Side-chain swaps in a nanobody against a bacterial DUF4031 protein

The starting design was a nanobody modelled with all three CDR loops against a bacterial DUF4031 domain-containing protein. Binding was only predicted: every structure and outcome here came from computation, with nothing measured.

Target sequence: MAVYVDRARHPFRGMMMCHMLADSLDELHAMALAIGMKREWFQPISTPHYDLDVELRAMAVERGAIEIDRKRTVQIIREWRKMKLRSADIPVRMI

Starting nanobody: QVQLQESGGGSVQPGGSLTLSCAASGYPLKGLIMGWFRQAPGKENEGVAAISRLGTTTTYADSVKGRFTISRDNAKDTVYLRMNSLKPEDTAIYYCASHRFSISLDEEPDYWGQGTQVTVSS

Numbering runs sequentially along each chain, with no antibody scheme. CDR1 lay along target residues Ala34 to Lys38, CDR2 gathered around target Glu55, and CDR3 reached target Phe12, Met17 and Trp41. Swaps always refer to the nanobody, and each variant was compared with the working design, the best up to that point.

The first variant combined p.Tyr27Val, p.Ser52Ala, p.Arg100Asn and p.Ile103Lys. Tyr27 had lain against target Gly36 to Lys38, Ser52 had hydrogen-bonded to target Glu55, and Arg100 had touched target Trp41, while Ile103 had no steady partner. The variant ranked lower and could not be placed reliably, with no single swap identifiable as the cause.

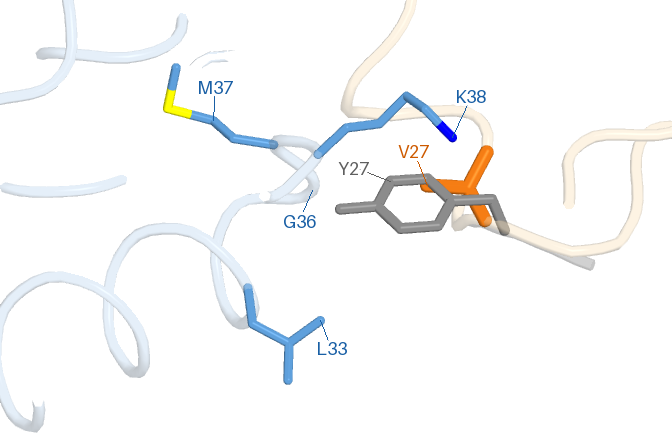
The p.Tyr27Val swap, overlaid on the earlier pose near target Leu33 and Gly36 to Lys38, with the old side chain gray, the new orange and target residues blue. Here and below, any dashes link polar atoms that lie close in one sampled model; the description keeps to bonds found in a majority of the models.

In CDR2, p.Gly55Asp replaced a glycine that grazed target Glu55. This was predicted to be deleterious, and the pose became uncertain. The acid may have repelled the glutamate, or the loop may have needed glycine's backbone freedom.

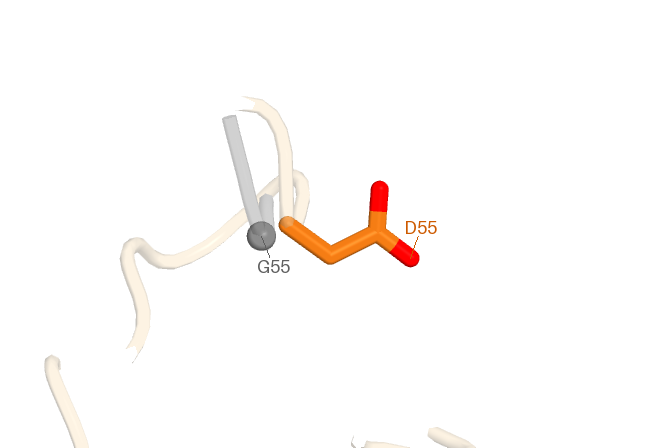
The p.Gly55Asp swap, with no target residue near enough to draw.

Next came p.Lys30Arg, p.Leu32Phe, p.Ser52Arg and p.Leu54Tyr together. Lys30 had contacted target Ala34 and Ile35, Leu32 had brushed target Trp41, and Ser52 and Leu54 had held target Glu55. The set scored below the working design, without a dependable pose. Every replacement was larger, so crowding was plausible.

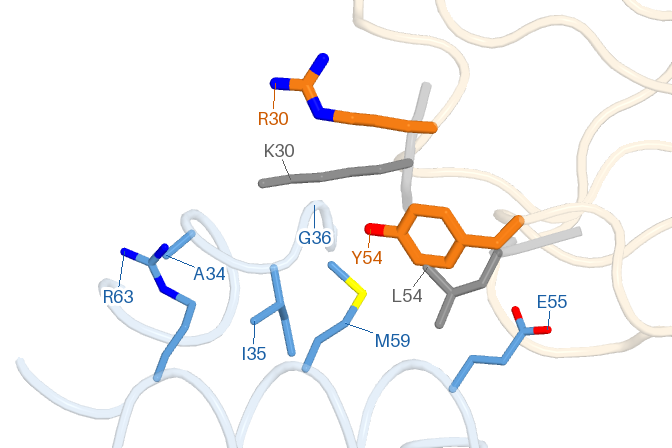
The p.Lys30Arg and p.Leu54Tyr swaps with target Ala34 to Gly36, Glu55, Met59 and Arg63.

With p.Thr56Asp, a CDR2 threonine that hydrogen-bonded to target Glu55 became an acid. The variant was expected to be a weaker binder. No convincing complex emerged, probably because a hydrogen-bond donor had given way to a like charge.

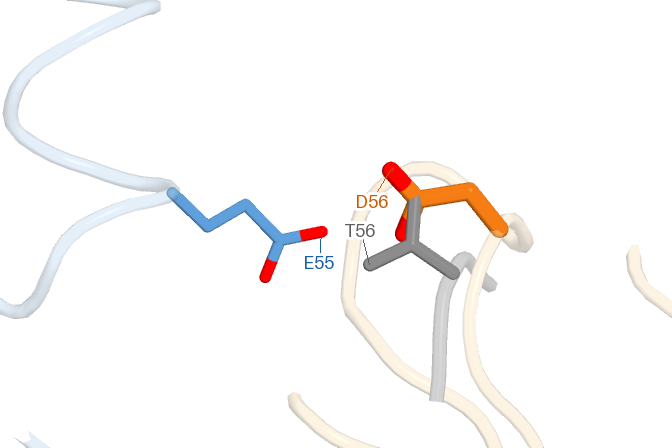
The p.Thr56Asp swap beside target Glu55.

The same hydrogen-bonding threonine was replaced in p.Thr56Trp. This variant ranked higher and became the working design. Trp56 rested on target Val54, Glu55 and Ala58, and its backbone hydrogen-bonded to that glutamate. The broad indole presumably covered helix surface that threonine could not reach.

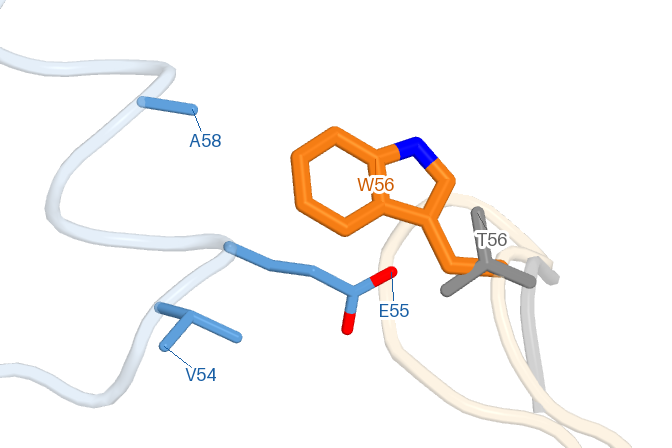
The p.Thr56Trp swap with target Val54, Glu55 and Ala58.

In CDR1, p.Lys30Ile removed a lysine that bonded to the target's Ala34 backbone, touched its Ile35 and sat near its positive Arg63. The swap was predicted to be neutral and was not kept. Ile30 leaned on target Met59 instead, and nonpolar contact and relief from repulsion may have offset the lost bond.

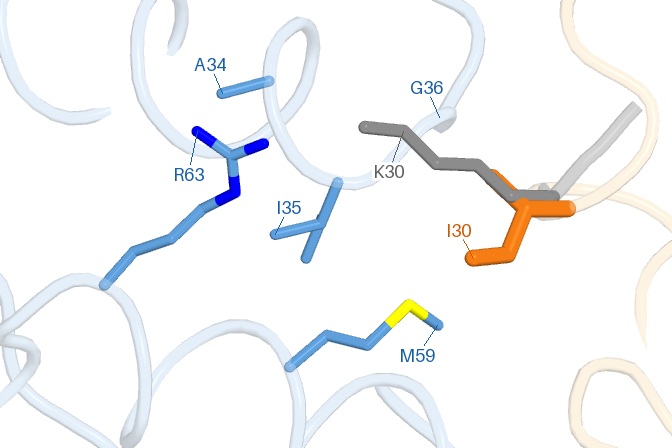
The p.Lys30Ile swap with target Ala34 to Gly36, Met59 and Arg63.

The CDR3 swap p.Arg100Gln altered a residue lying against target Trp41. It scored level with the working design, so arginine stayed. Glutamine kept the packing and hydrogen-bonded to the tryptophan, suggesting that positive charge was dispensable here.

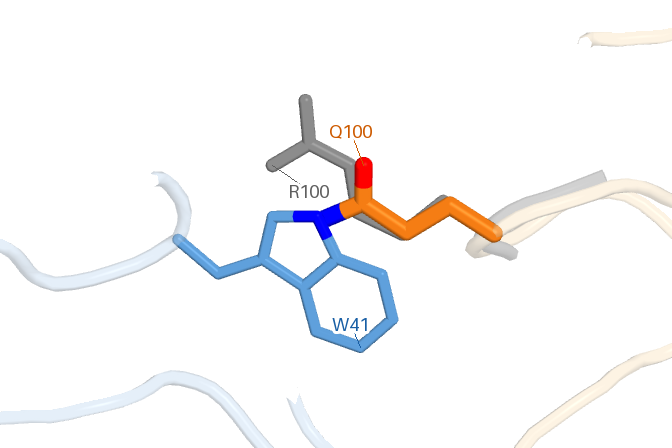
The p.Arg100Gln swap beside target Trp41.

One variant brought together p.Tyr27Thr, p.Thr57Arg, p.Phe101Tyr and p.Glu107Asp. Tyr27 had packed and hydrogen-bonded along the target backbone from Gly36 to Lys38, and Phe101 had sat on target Phe12 and Met17. Thr57 had lacked a regular contact, and Glu107 had skimmed target Arg13. The result was expected to be a much stronger binder, and all four swaps were carried forward.

Tyr101 kept the ring's contacts, also touched target Asp51 and bonded to its backbone, while Arg57 bonded to the backbone of target Gly14. Thr27 and Asp107 made only glancing contact, and framework Val2 now met target Lys38. The new hydrogen bonds might explain the gain, but no swap was tested alone.

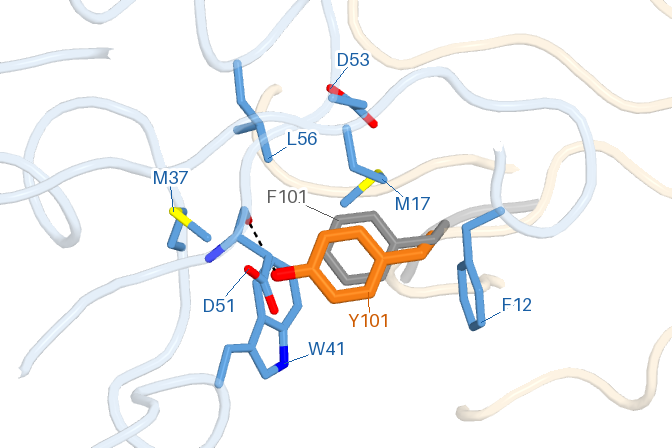
The p.Phe101Tyr swap among target Phe12, Met17, Met37, Trp41, Asp51, Asp53 and Leu56.

The swap p.Gly55Leu changed a glycine whose backbone now hydrogen-bonded to target Glu55. It was predicted to be very harmful, leaving no trustworthy pose. Since aspartate had also fared poorly, the likelier explanation was that this turn needed glycine's small size or flexibility.

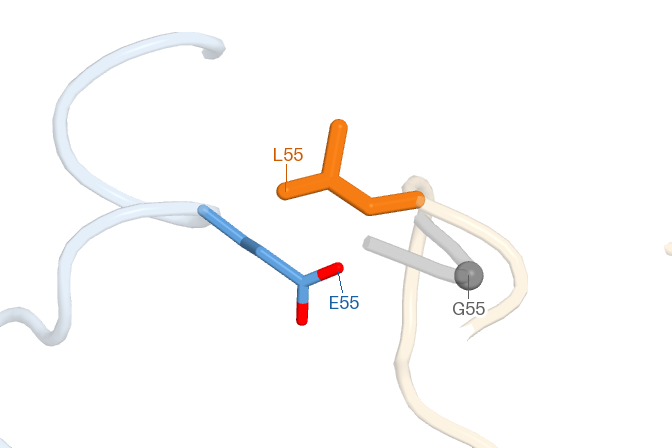
The p.Gly55Leu swap near target Glu55.

Then p.Arg53Tyr replaced the CDR2 arginine that formed a salt bridge with target Asp53 and lay against target Glu55 and Leu56. The variant ranked far lower and had no settled placement. A rigid, neutral ring presumably could not supply arginine's reach and charge.

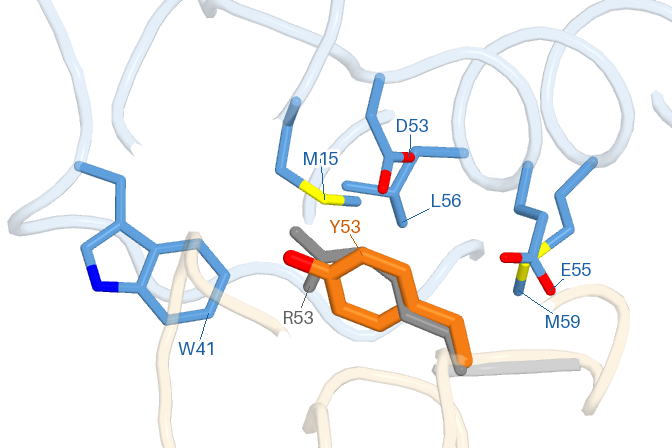
The p.Arg53Tyr swap with target Met15, Trp41, Asp53, Glu55, Leu56 and Met59.

Another variant carried p.Lys30Leu, p.Trp56Gly, p.Arg57Lys and p.Tyr101Pro. The old residues had engaged, respectively, the target's Ala34 region, Glu55 helix, Gly14 backbone, and patch of Phe12, Met17 and Asp51. It scored far below the working design, with no credible pose. Losing both aromatic rings was a likely cause, though the swaps could not be separated.

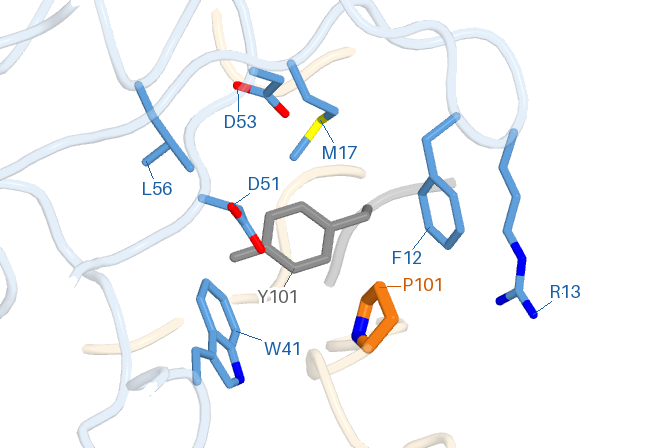
The p.Tyr101Pro swap, overlaid on the earlier pose with target Phe12, Arg13, Met17, Trp41, Asp51, Asp53 and Leu56.

The swaps p.Lys30Val, p.Arg53Lys, p.Arg57Glu and p.Arg100Lys were made together. Lys30 and Arg57 had bonded to target backbone, while Arg53 and Arg100 had formed salt bridges with target Asp53 and Glu40. The combination was predicted to be strongly deleterious, and its placement was unclear. Lysine may have imitated Arg53 poorly, but the charge reversal at 57 was also suspect.

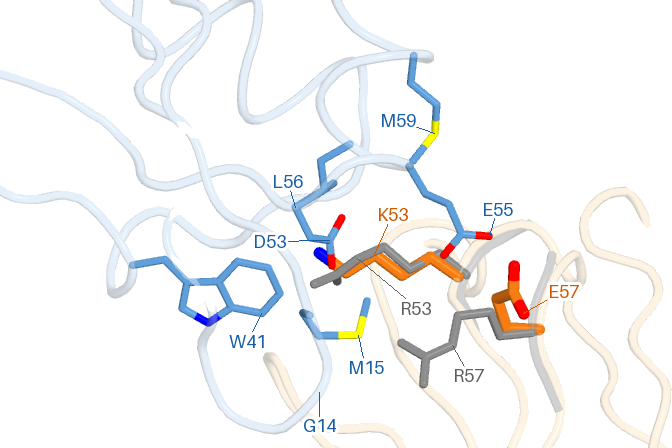
The p.Arg53Lys and p.Arg57Glu swaps, overlaid on the earlier pose with target Gly14, Met15, Trp41, Asp53, Glu55, Leu56 and Met59.

In this newer background, p.Lys30Ile was tried again, where the lysine touched target Ala34, Ile35 and Met59. It was predicted to be harmless but no improvement, and lysine remained. Ile30 kept only the Met59 contact, implying that the lysine's hydrogen bond was replaceable.

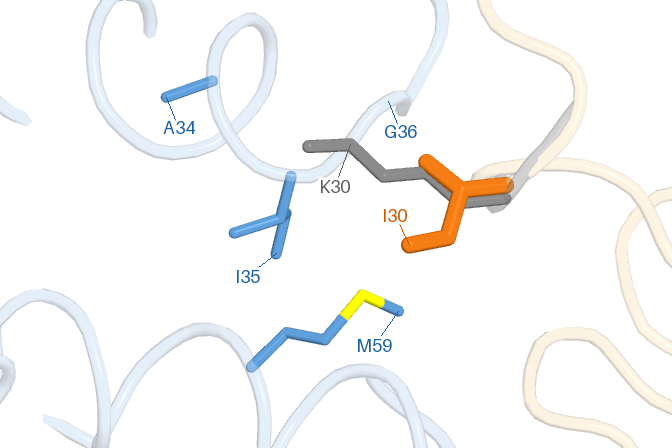
The p.Lys30Ile swap with target Ala34 to Gly36 and Met59.

With p.Trp56Glu, the ring covering target Val54, Glu55 and Ala58 became an acid. A weaker binder was expected. Glu56 sat close to the like-charged target Glu55, and neighbouring Arg53, Gly55 and Arg57 lost contacts too. As with aspartate here, repulsion probably contributed.

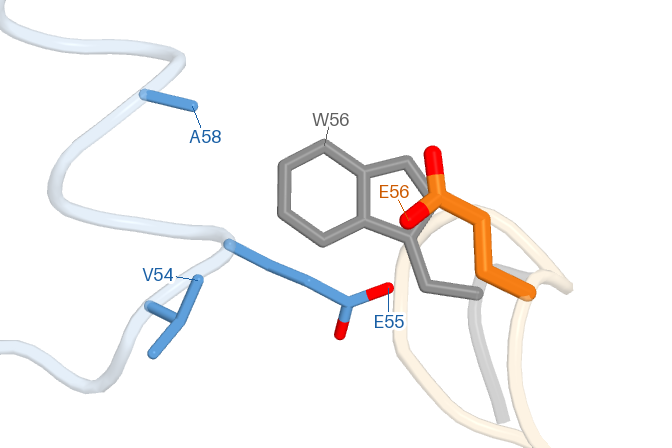
The p.Trp56Glu swap with target Val54, Glu55 and Ala58.

In CDR3, p.His99Phe changed a residue with no lasting target contact. It was predicted to be beneficial and joined the working design. Phe99 had no steady partner either, and Ile103 lost its contact with target Met15, so the interface offered no explanation. The ring may have supported the loop internally.

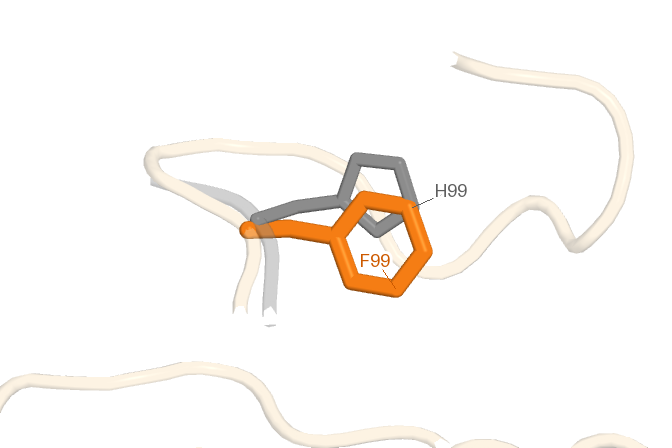
The p.His99Phe swap, with no target residue within drawing distance.

The swap p.Tyr101Gly removed the ring seated against target Phe12, Met17 and Asp51. This variant ranked far lower, and no reliable complex was found. Glycine probably left that largely nonpolar patch uncovered and loosened the loop.

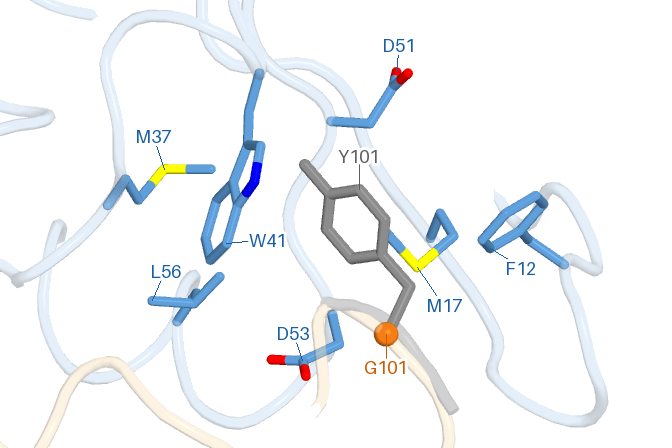
The p.Tyr101Gly swap among target Phe12, Met17, Met37, Trp41, Asp51, Asp53 and Leu56.

In CDR1, p.Gly31Phe enlarged a residue that only brushed target Ile35, Gly36 and Trp41. The variant was expected to be a much weaker binder. Phe31 did press on target Ile35, Gly36 and Met59, but Lys30 lost target Ala34 and Ile35, and Val2 lost target Lys38. Despite further new contacts around target Gly14, the ring seemed to have wedged the nanobody out of position.

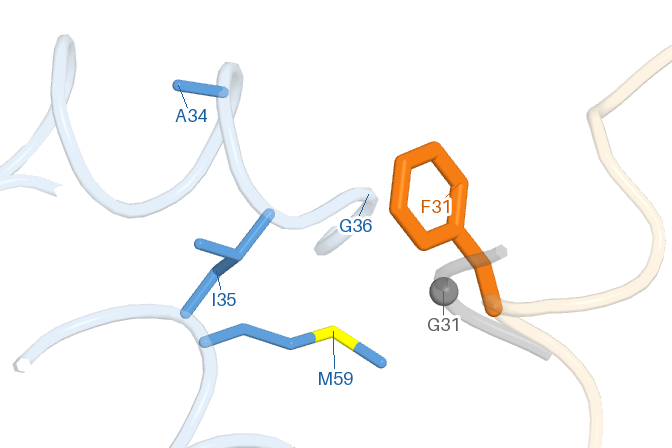
The p.Gly31Phe swap with target Ala34 to Gly36 and Met59.

With p.Arg53His, histidine replaced the arginine that paired with target Asp53 and lay along target Glu55, Leu56 and Met59. It scored far below the working design. His53 still hydrogen-bonded to target Asp53, but the salt bridge and much of the packing disappeared, and Tyr101 lost target Asp51. A short, mostly neutral side chain apparently could not stand in.

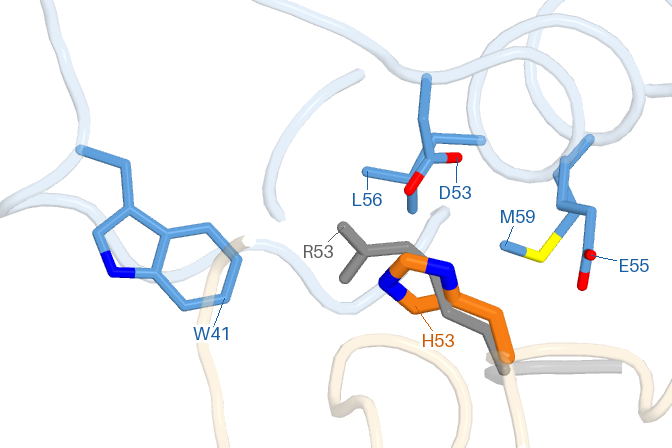
The p.Arg53His swap with target Trp41, Asp53, Glu55, Leu56 and Met59.

The swap p.Asp107Arg reversed the charge of a CDR3 residue just within reach of target Arg13. It was predicted to be harmful. Arg107 lay against that arginine, probably incurring repulsion, and Lys30 lost its contact with target Met59.

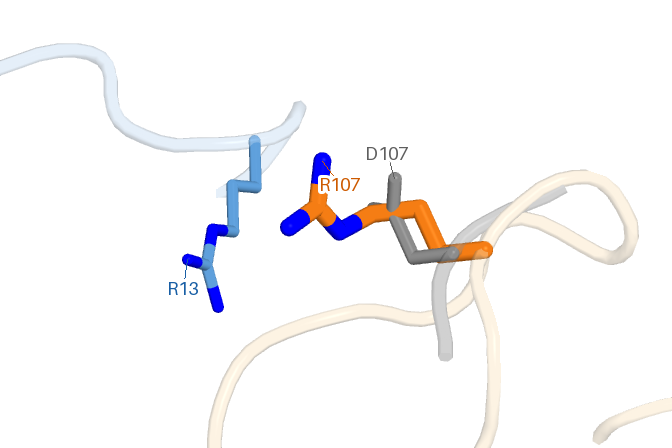
The p.Asp107Arg swap beside target Arg13.

The best design overall carried p.Tyr27Thr, p.Thr56Trp, p.Thr57Arg, p.His99Phe, p.Phe101Tyr and p.Glu107Asp. It ranked far higher than the start, with a confidently predicted interface.

Final nanobody: QVQLQESGGGSVQPGGSLTLSCAASGTPLKGLIMGWFRQAPGKENEGVAAISRLGWRTTYADSVKGRFTISRDNAKDTVYLRMNSLKPEDTAIYYCASFRYSISLDDEPDYWGQGTQVTVSS

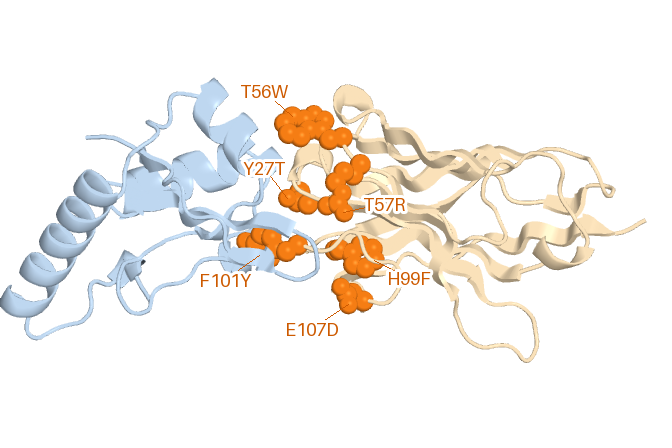
The whole final complex, with the target pale blue, the nanobody pale orange and the changed side chains as orange spheres.

For this target, the predictions favored a CDR2 fitted around the target's Glu55 helix, with arginine at nanobody position 53 to pair with target Asp53, glycine at 55 and tryptophan at 56. In CDR3 they favored an aromatic ring at 101 against target Phe12 and Met17, and phenylalanine at 99 for unclear reasons. Tyr101 and Arg57 bonded to target backbone, although their benefit appeared only within a group of swaps. Position 30 tolerated isoleucine and position 100 glutamine. The predictions argued against bulk at 31, replacing Arg53 or Gly55, stripping the ring from 101, acids at 56 beside target Glu55, and positive charge at 107 facing target Arg13.